Client: The target is an L,D-transpeptidase catalytic domain-containing protein from Cyanophyceae. Where does the minibinder sit on it?

Target: MAINYSLKTSWMVVCFGSAILWFSAVQPRLKPLSVIPKVKPKPKMAQVLPATDSLKMAIAGMSSRIVVDLSEARVYSYWGKQRIATYPVAVGQPGWETPTGTFKVLHKQLNPVWKQPITGEIIPAGPDNPLGDRWIGFWVDERHHIGFHGTDDEKLVGKAISHGCLRMRNKDIRALYNQVSLGTPVIVRP

Starting binder: QELELIEFYKQNDDFRLFALRQGDLIYVVLQDKNTDDIYYIVTDDDDDVDDYFDILLEFWESQ

Predicted structure:
Amino acid sequence: MAINYSLKTSWMVVCFGSAILWFSAVQPRLKPLSVIPKVKPKPKMAQVLPATDSLKMAIAGMSSRIVVDLSEARVYSYWGKQRIATYPVAVGQPGWETPTGTFKVLHKQLNPVWKQPITGEIIPAGPDNPLGDRWIGFWVDERHHIGFHGTDDEKLVGKAISHGCLRMRNKDIRALYNQVSLGTPVIVRP
Amino acid sequence: QELELIEFYKQNDDFRLFALRQGDLIYVVLQDKNTDDIYYIVTDDDDDVDDYFDILLEFWESQ
């Protein structure tokens, strides 16, 4: 049974590896002295060069954009023409759909503070904060802010359960945060 | 011949590492996101690209 093999392997590596390695104060560090090192070819000369203005301009024409597919519950990150990352995301539930359309990143915040919208309670940044540790906003009206954020409950990622925001695993929102700037297009499609 | 992204290796808040092809040449690129300085190594051999990403990471860390 594949499950039994995987469970045994995982638990044995975590539980046993550390204890066994601890028993010796001095481990032999001797290498086989009879082995003559192979002569390695010299590596090619690698010269790190500053870019010319034409190369800088060509690279400046490459841009980020984010595509959210609500029916797939996925976020796609693009650089130039190429999809460079894909992340699962929790989306708005029926009756509270995440807005569709073309938007742009309006706001980014590291370690956001959360204000509970009903009680007004302020939750500081930290592990109990329902926004997790990053916020990327792309839609706002007088009463609502919609964006990507982390979560204190990663089991819900990939489900249609929010009131419009896009919830991501914390490692994924950190990666996405590094990939976008203010003004980065965010396309949300059904 | 246009520059074509052939590999996007790594990025964070401070830098991007990626490879572009133009014809027979490959530009392995480090972009400093804070200064917009761009550095590269050029090669004609696809097999060098991973080694050159490592060299550019070492270059970045030595600054």
């Amino acid at each position: 049974m594949a499950i039994n093999y995987s469970l045994k392997t995982s638990w044995m590596v975590v539980c046993f590896g550390s204890a066994i390695l601890w028993f010796s104060a001095v481990q032999p560090r001797l290498k086989p002295l009879s082995v003559i090192p192979k002569v390695k070819p010299k590596p090619k000369m690698a010269q790190v060069l500053p870019a010319t203005d034409s190369l800088k301009m060509a690279i400046a024409g490459m841009s980020s954009r984010i595509v959210v597919d609500l029916s797939e519950a996925r976020v796609y990150s693009y650089w130039g023409k190429q999809r460079i990352a894909t992340y699962p995301v929790a989306v708005g539930q029926p009756g509270w759909e995440t807005p569709t359309g073309t938007f742009k990143v309006l706001h980014k915040q590291l370690n956001p503070v959360w204000k509970q919208p009903i009680t007004g309670e302020i939750i500081p940044a930290g592990p109990d904060n329902p926004l997790g540790d990053r916020w990327i906003g792309f839609w706002v009206d007088e009463r609502h802010h919609i964006g990507f954020h982390g979560t204190d409950d990663e089991k819900l990622v990939g489900k249609a359960i929010s009131h419009g925001c896009l919830r991501m695993r914390n490692k994924d929102i950190r990666a996405l945060y590094n990939q976008v700037s203010l003004g980065t297009p965010v396309i949300v499609r059904p | 011949q246009e520059l074509e992204l052939i590999e996007f290796y790594k990025q964070n808040d401070d830098f991007r590492l990626f490879a572009l092809r133009q014809g027979d040449l490959i530009y392995v690129v480090l972009q400093d996101k804070n200064t917009d300085d761009i550095y590269y190594i050029v090669t004609d051999d696809d097999d060098d690209v991973d080694d050159y990403f490592d060299i550019l990471l070492e270059f970045w860390e030595s600054q």

Consultant: The binder's fourth strand pairs with a target loop at Leu49 and Ala51, and its helix covers target Val48. Its sheet also meets target Leu55, Ile59, Met62, Trp79 and Ile84, a largely hydrophobic surface. All structures and shifts in binding here are computed, not measured.

Client: Each round builds on the best design so far, the template. What do F18Y and Y40F do to the starting binder?

Consultant: They are predicted to weaken binding. On strand two, Tyr18 trades target Ile59 for Trp79. On strand four, Phe40 keeps the tyrosine's contacts, including the backbone hydrogen bond to target Leu49. The new hydroxyl at 18 may suit this nonpolar surface poorly, though neither change is isolated.

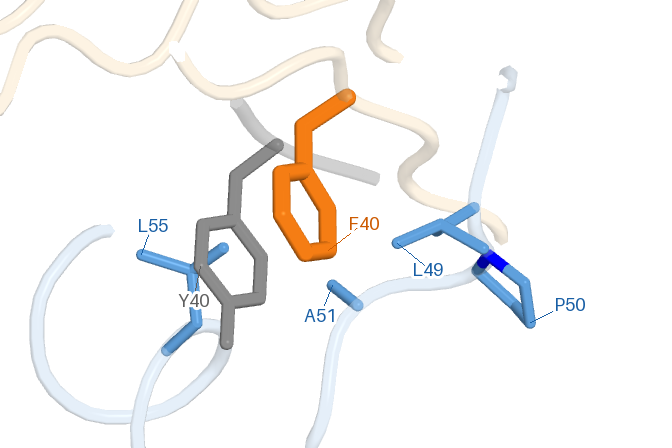
Y40F beside target Leu49, Pro50, Ala51 and Leu55, with the old side chain gray, the new orange and target residues blue. In every panel, a dashed line is a polar contact in that particular model; only those that persist from model to model count as bonds in the text.

Client: And L3F with D37N?

Consultant: The modelled interaction gets stronger, and this becomes the template. Loop residue Leu3 only grazes the target, whereas Phe3 rests on target Leu55 and Ala58, plausibly because the ring reaches farther. Position 37 makes no lasting contact either way.

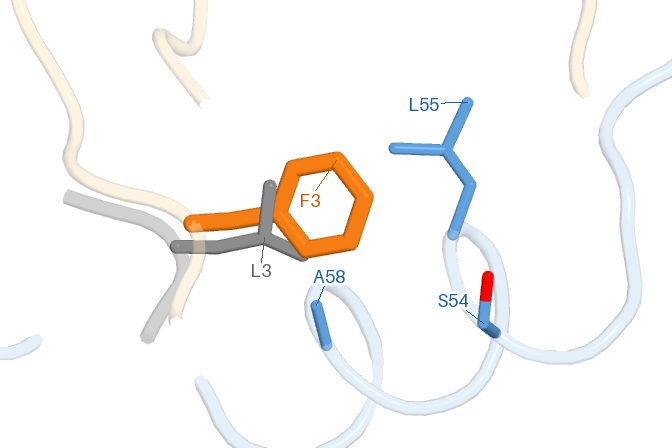
L3F with target Ser54, Leu55 and Ala58.

Client: What about F3I, L5T, L20F and V29I?

Consultant: That set is predicted to diminish binding and is dropped. Ile3 leaves target Leu55 and Ala58 for Met62, while the smaller, polar Thr5 loses target Trp79. Phe20 and Ile29 both add contact with target Ile59, apparently too little to compensate.

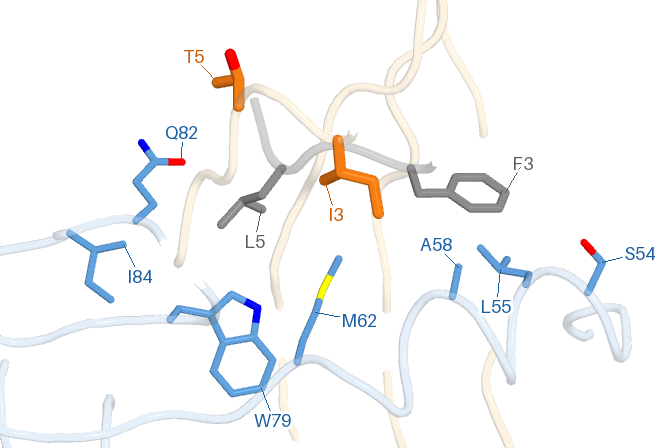
L5T and F3I with target Leu55, Ala58, Met62, Trp79 and Gln82.

Client: How do Q11S, R16I, Y27I and Y40V fare?

Consultant: The variant is predicted to bind more weakly, so the template stays. Val40 keeps its backbone bond but loses target Pro50 and Leu55, and Ser11 scarcely reaches target Gln179. Ile16 and Ile27 behave much like their predecessors. The shorter side chains at 11 and 40 probably cover too little surface.

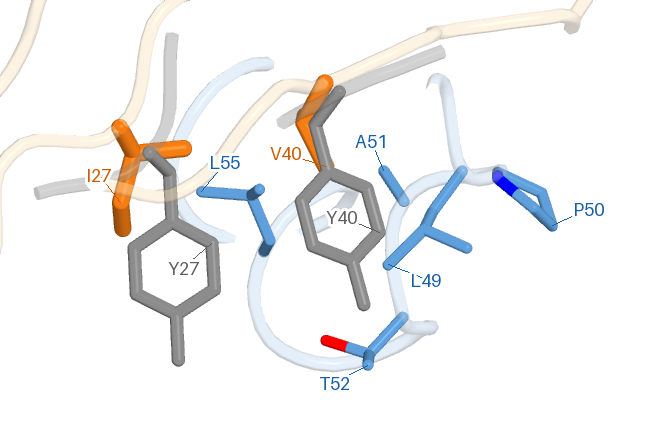
Y40V and Y27I with target Leu49, Pro50, Ala51 and Leu55.

Client: What follows from Y9F and D13E?

Consultant: They are predicted to boost binding, and both carry forward. Position 9, on strand one, has no stable target contact before or after, and loop position 13 still just brushes target Asn178. The contacts don't explain the gain.

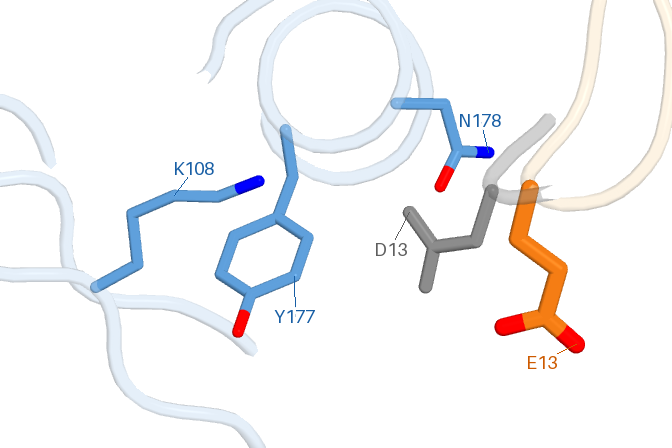
D13E with target Lys108, Tyr177 and Asn178.

Client: And a round with F3W, E13Q, Y27L and V29L?

Consultant: The modelled interaction gets much weaker, and none is kept. Trp3 loses the phenylalanine's hold on target Leu55 and Ala58, although Leu27 now meets that leucine. Gln13 and Leu29 make only glancing contact. The binder shifts, taking its Phe8 off target Ile84 and its Phe18 off target Ile59, despite new hydrogen bonds elsewhere. Tryptophan may be too bulky here, but four changes blur the cause.

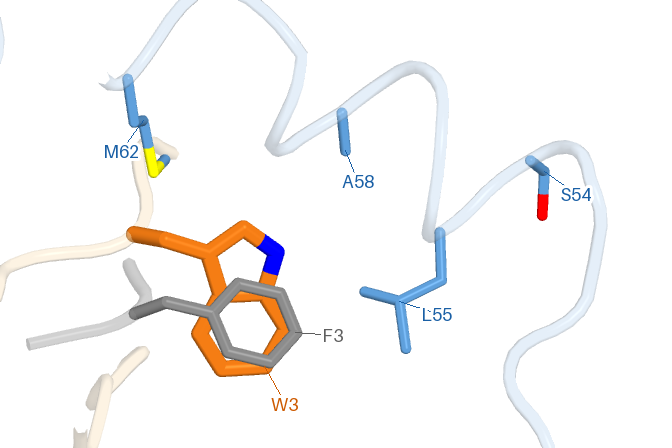
F3W with target Ser54, Leu55, Ala58 and Met62.

Client: What do F8Y and D48E do?

Consultant: Predicted binding is essentially unchanged, so the template stands. Tyr8 lies against target Trp79 and Ile84 as phenylalanine does, suggesting the hydroxyl is tolerated. In the helix, Glu48 loses the aspartate's salt bridge to target Lys44 without an evident net cost.

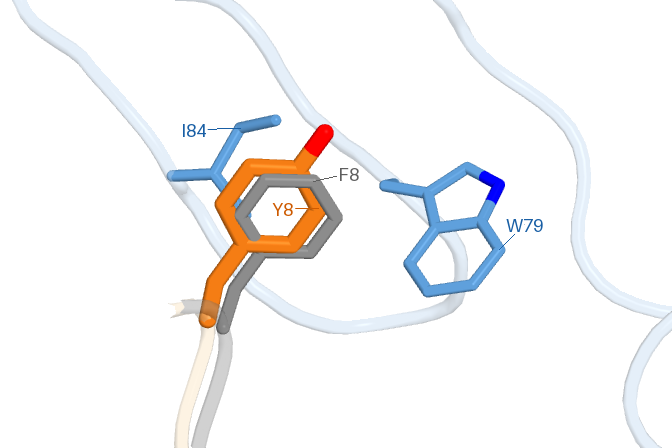
F8Y with target Trp79 and Ile84.

Client: How about F8V, Q11M, N12T and E61R?

Consultant: Together they are predicted to strengthen binding, giving a new template. On strand one, Val8 retains target Trp79 and Ile84. Met11 reaches both while keeping the glutamine's contact with target Gln179, and binder Leu5 gains target Met62. Thr12 stays marginal and Arg61 has no steady contact. The smaller valine may leave room for a flexible, nonpolar methionine to share the patch.

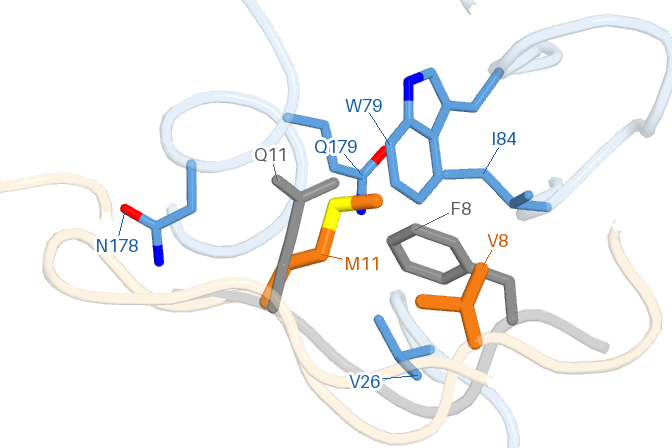
Q11M and F8V with target Trp79, Ile84, Asn178 and Gln179.

Client: And K10A with D36G?

Consultant: The modelled interaction stays about level, and neither is adopted. These strand positions have no consistent target partner before or after, which may explain why trimming them matters little. Binder Leu5 does slip off target Met62.

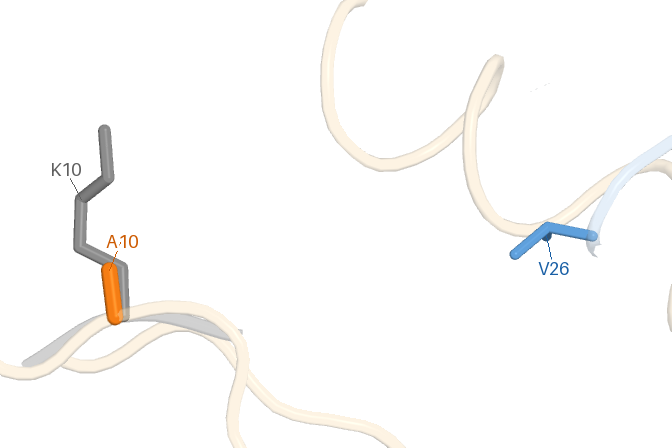
K10A with target Val26.

Client: What happens with L5M, I6T, E13Y and Y52Q?

Consultant: They are predicted to weaken binding and are discarded. Met5 keeps target Trp79 and Gln82 but loses Met62, and Gln52 gives up the tyrosine's contact with target Ala46. Thr6 remains peripheral. Tyr13 finds target Leu110 and Tyr177, but the lost nonpolar packing seems to matter more.

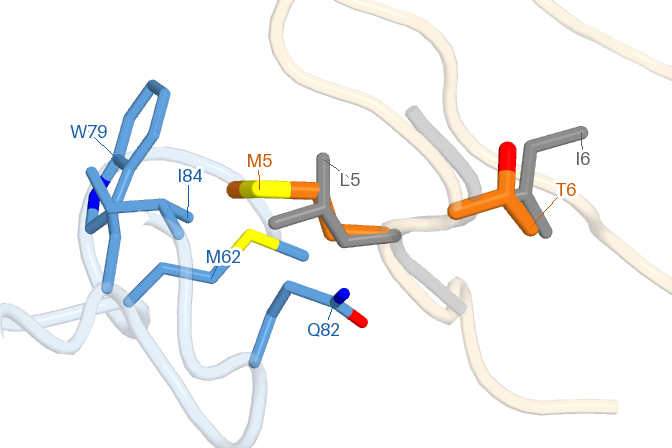
L5M and I6T with target Met62, Trp79, Gln82 and Ile84.

Client: And L5H with I6N?

Consultant: This pair is predicted to diminish binding, leaving the template in place. His5 loses target Met62 and Trp79 and only skims Gln82, while Asn6 gains a backbone hydrogen bond with that glutamine. Alongside the threonine and methionine variants, this suggests leucine's branched, nonpolar shape suits position 5, although it never changes alone.

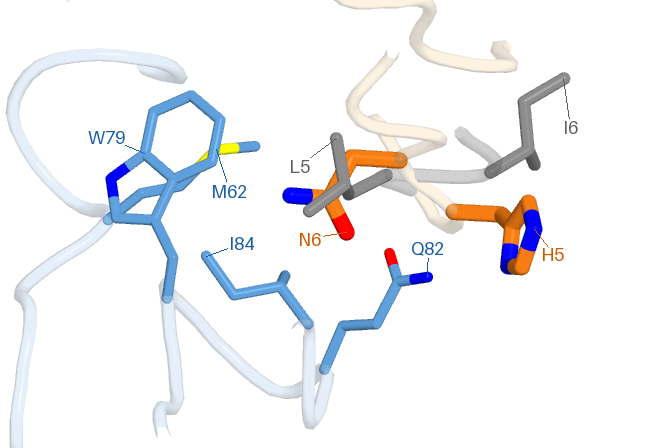
L5H and I6N with target Met62, Trp79, Gln82 and Ile84.

Client: What about D50S and F59I, both in the helix?

Consultant: That design is predicted to bind more weakly and is set aside. Ser50 loses a faint contact with target Arg29. Ile59 still touches target Val48, but binder Ile41 and Leu56 no longer do, and binder Ile38 loses its backbone bond to target Ala51. The phenylalanine ring may help seat the target loop against strand four.

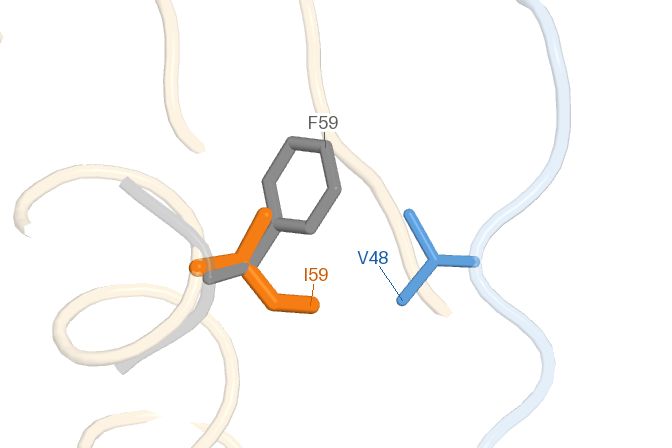
F59I with target Val48.

Client: How do Y39W and D46P compare?

Consultant: Predicted binding hardly moves, so neither carries forward. On strand four, Trp39 adds target Leu49 and Pro50 to Val48, while Pro46 loses a fleeting contact with target Arg29. Covering more of the loop brings no apparent net benefit.

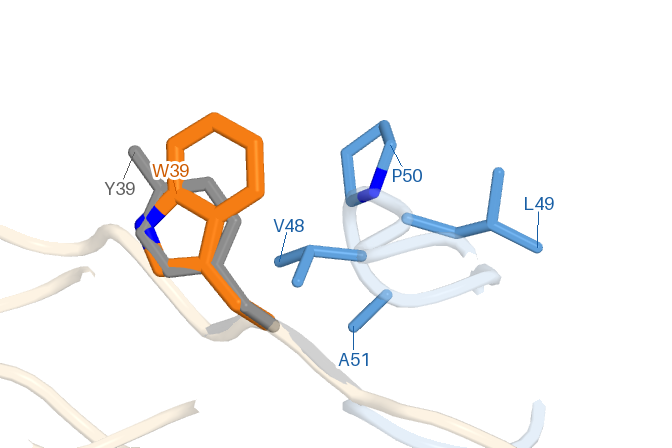
Y39W with target Val48, Leu49, Pro50 and Ala51.

Client: And Y27H with I55Y?

Consultant: The modelled interaction is about as strong as before, and the template holds. Tyr55 settles onto target Ala46 and Val48, which isoleucine hardly reaches, while position 27 still only grazes target Leu55. Binder Lys33 loses its hydrogen bond to the backbone of target Asn178, perhaps offsetting the added packing.

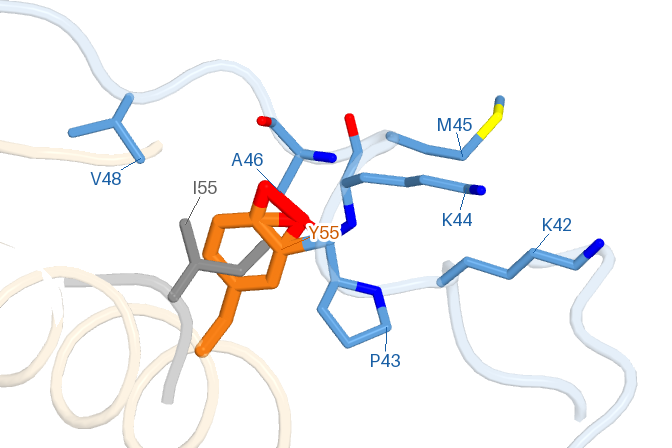
I55Y with target Pro43, Lys44, Met45, Ala46 and Val48.

Client: What do V8W and E13Y do?

Consultant: They are predicted to weaken binding greatly and are dropped. Trp8 keeps target Trp79 and Ile84, but binder Met11 loses both and moves to target Asn178. Tyr13 picks up target Leu110. The large indole probably crowds methionine off the patch, though Tyr13, present in both this and an earlier weaker variant, may contribute.

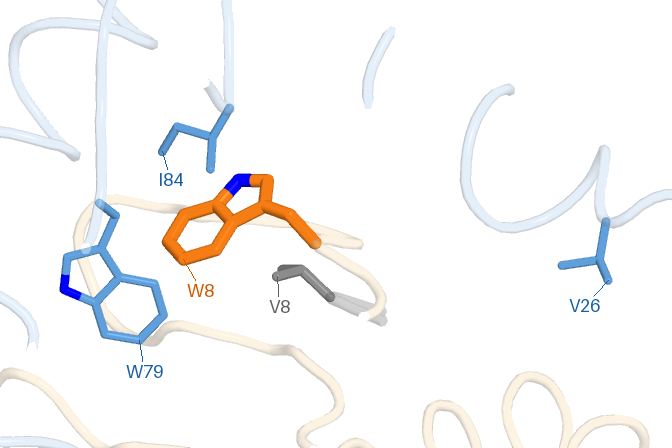
V8W with target Val26, Trp79 and Ile84.

Client: Which design comes out best overall?

Consultant: The template from round eight, which is predicted to bind far more tightly than the start, with a confidently modelled interface. It carries L3F, F8V, Y9F, Q11M, N12T, D13E, D37N and E61R.

Final binder: QEFELIEVFKMTEDFRLFALRQGDLIYVVLQDKNTDNIYYIVTDDDDDVDDYFDILLEFWRSQ

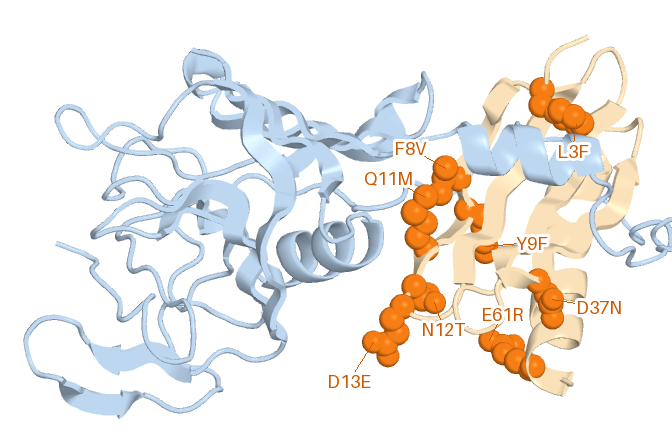
The final complex, with the target pale blue, the binder pale orange and side chains that differ from the start as orange spheres.

Client: So what does this target want from a binder?

Consultant: The predictions favor nonpolar side chains sized to fit, though the changes come in groups and individual preferences are inferred. Phe3 suits target Leu55 and Ala58, Leu5 bridges target Met62 and Trp79, and compact Val8 shares target Trp79 and Ile84 with Met11. Phe18 covers target Ile59. They also favor keeping the backbone pairing through binder Ile38 and Tyr40, with aromatic rings at 40, 52 and 59 against the target loop. They disfavor tryptophan at 3 or 8, polar residues at 5, and smaller side chains at 40 or 59. Extra contact alone, as at 13, 39 or 55, does not assure tighter predicted binding.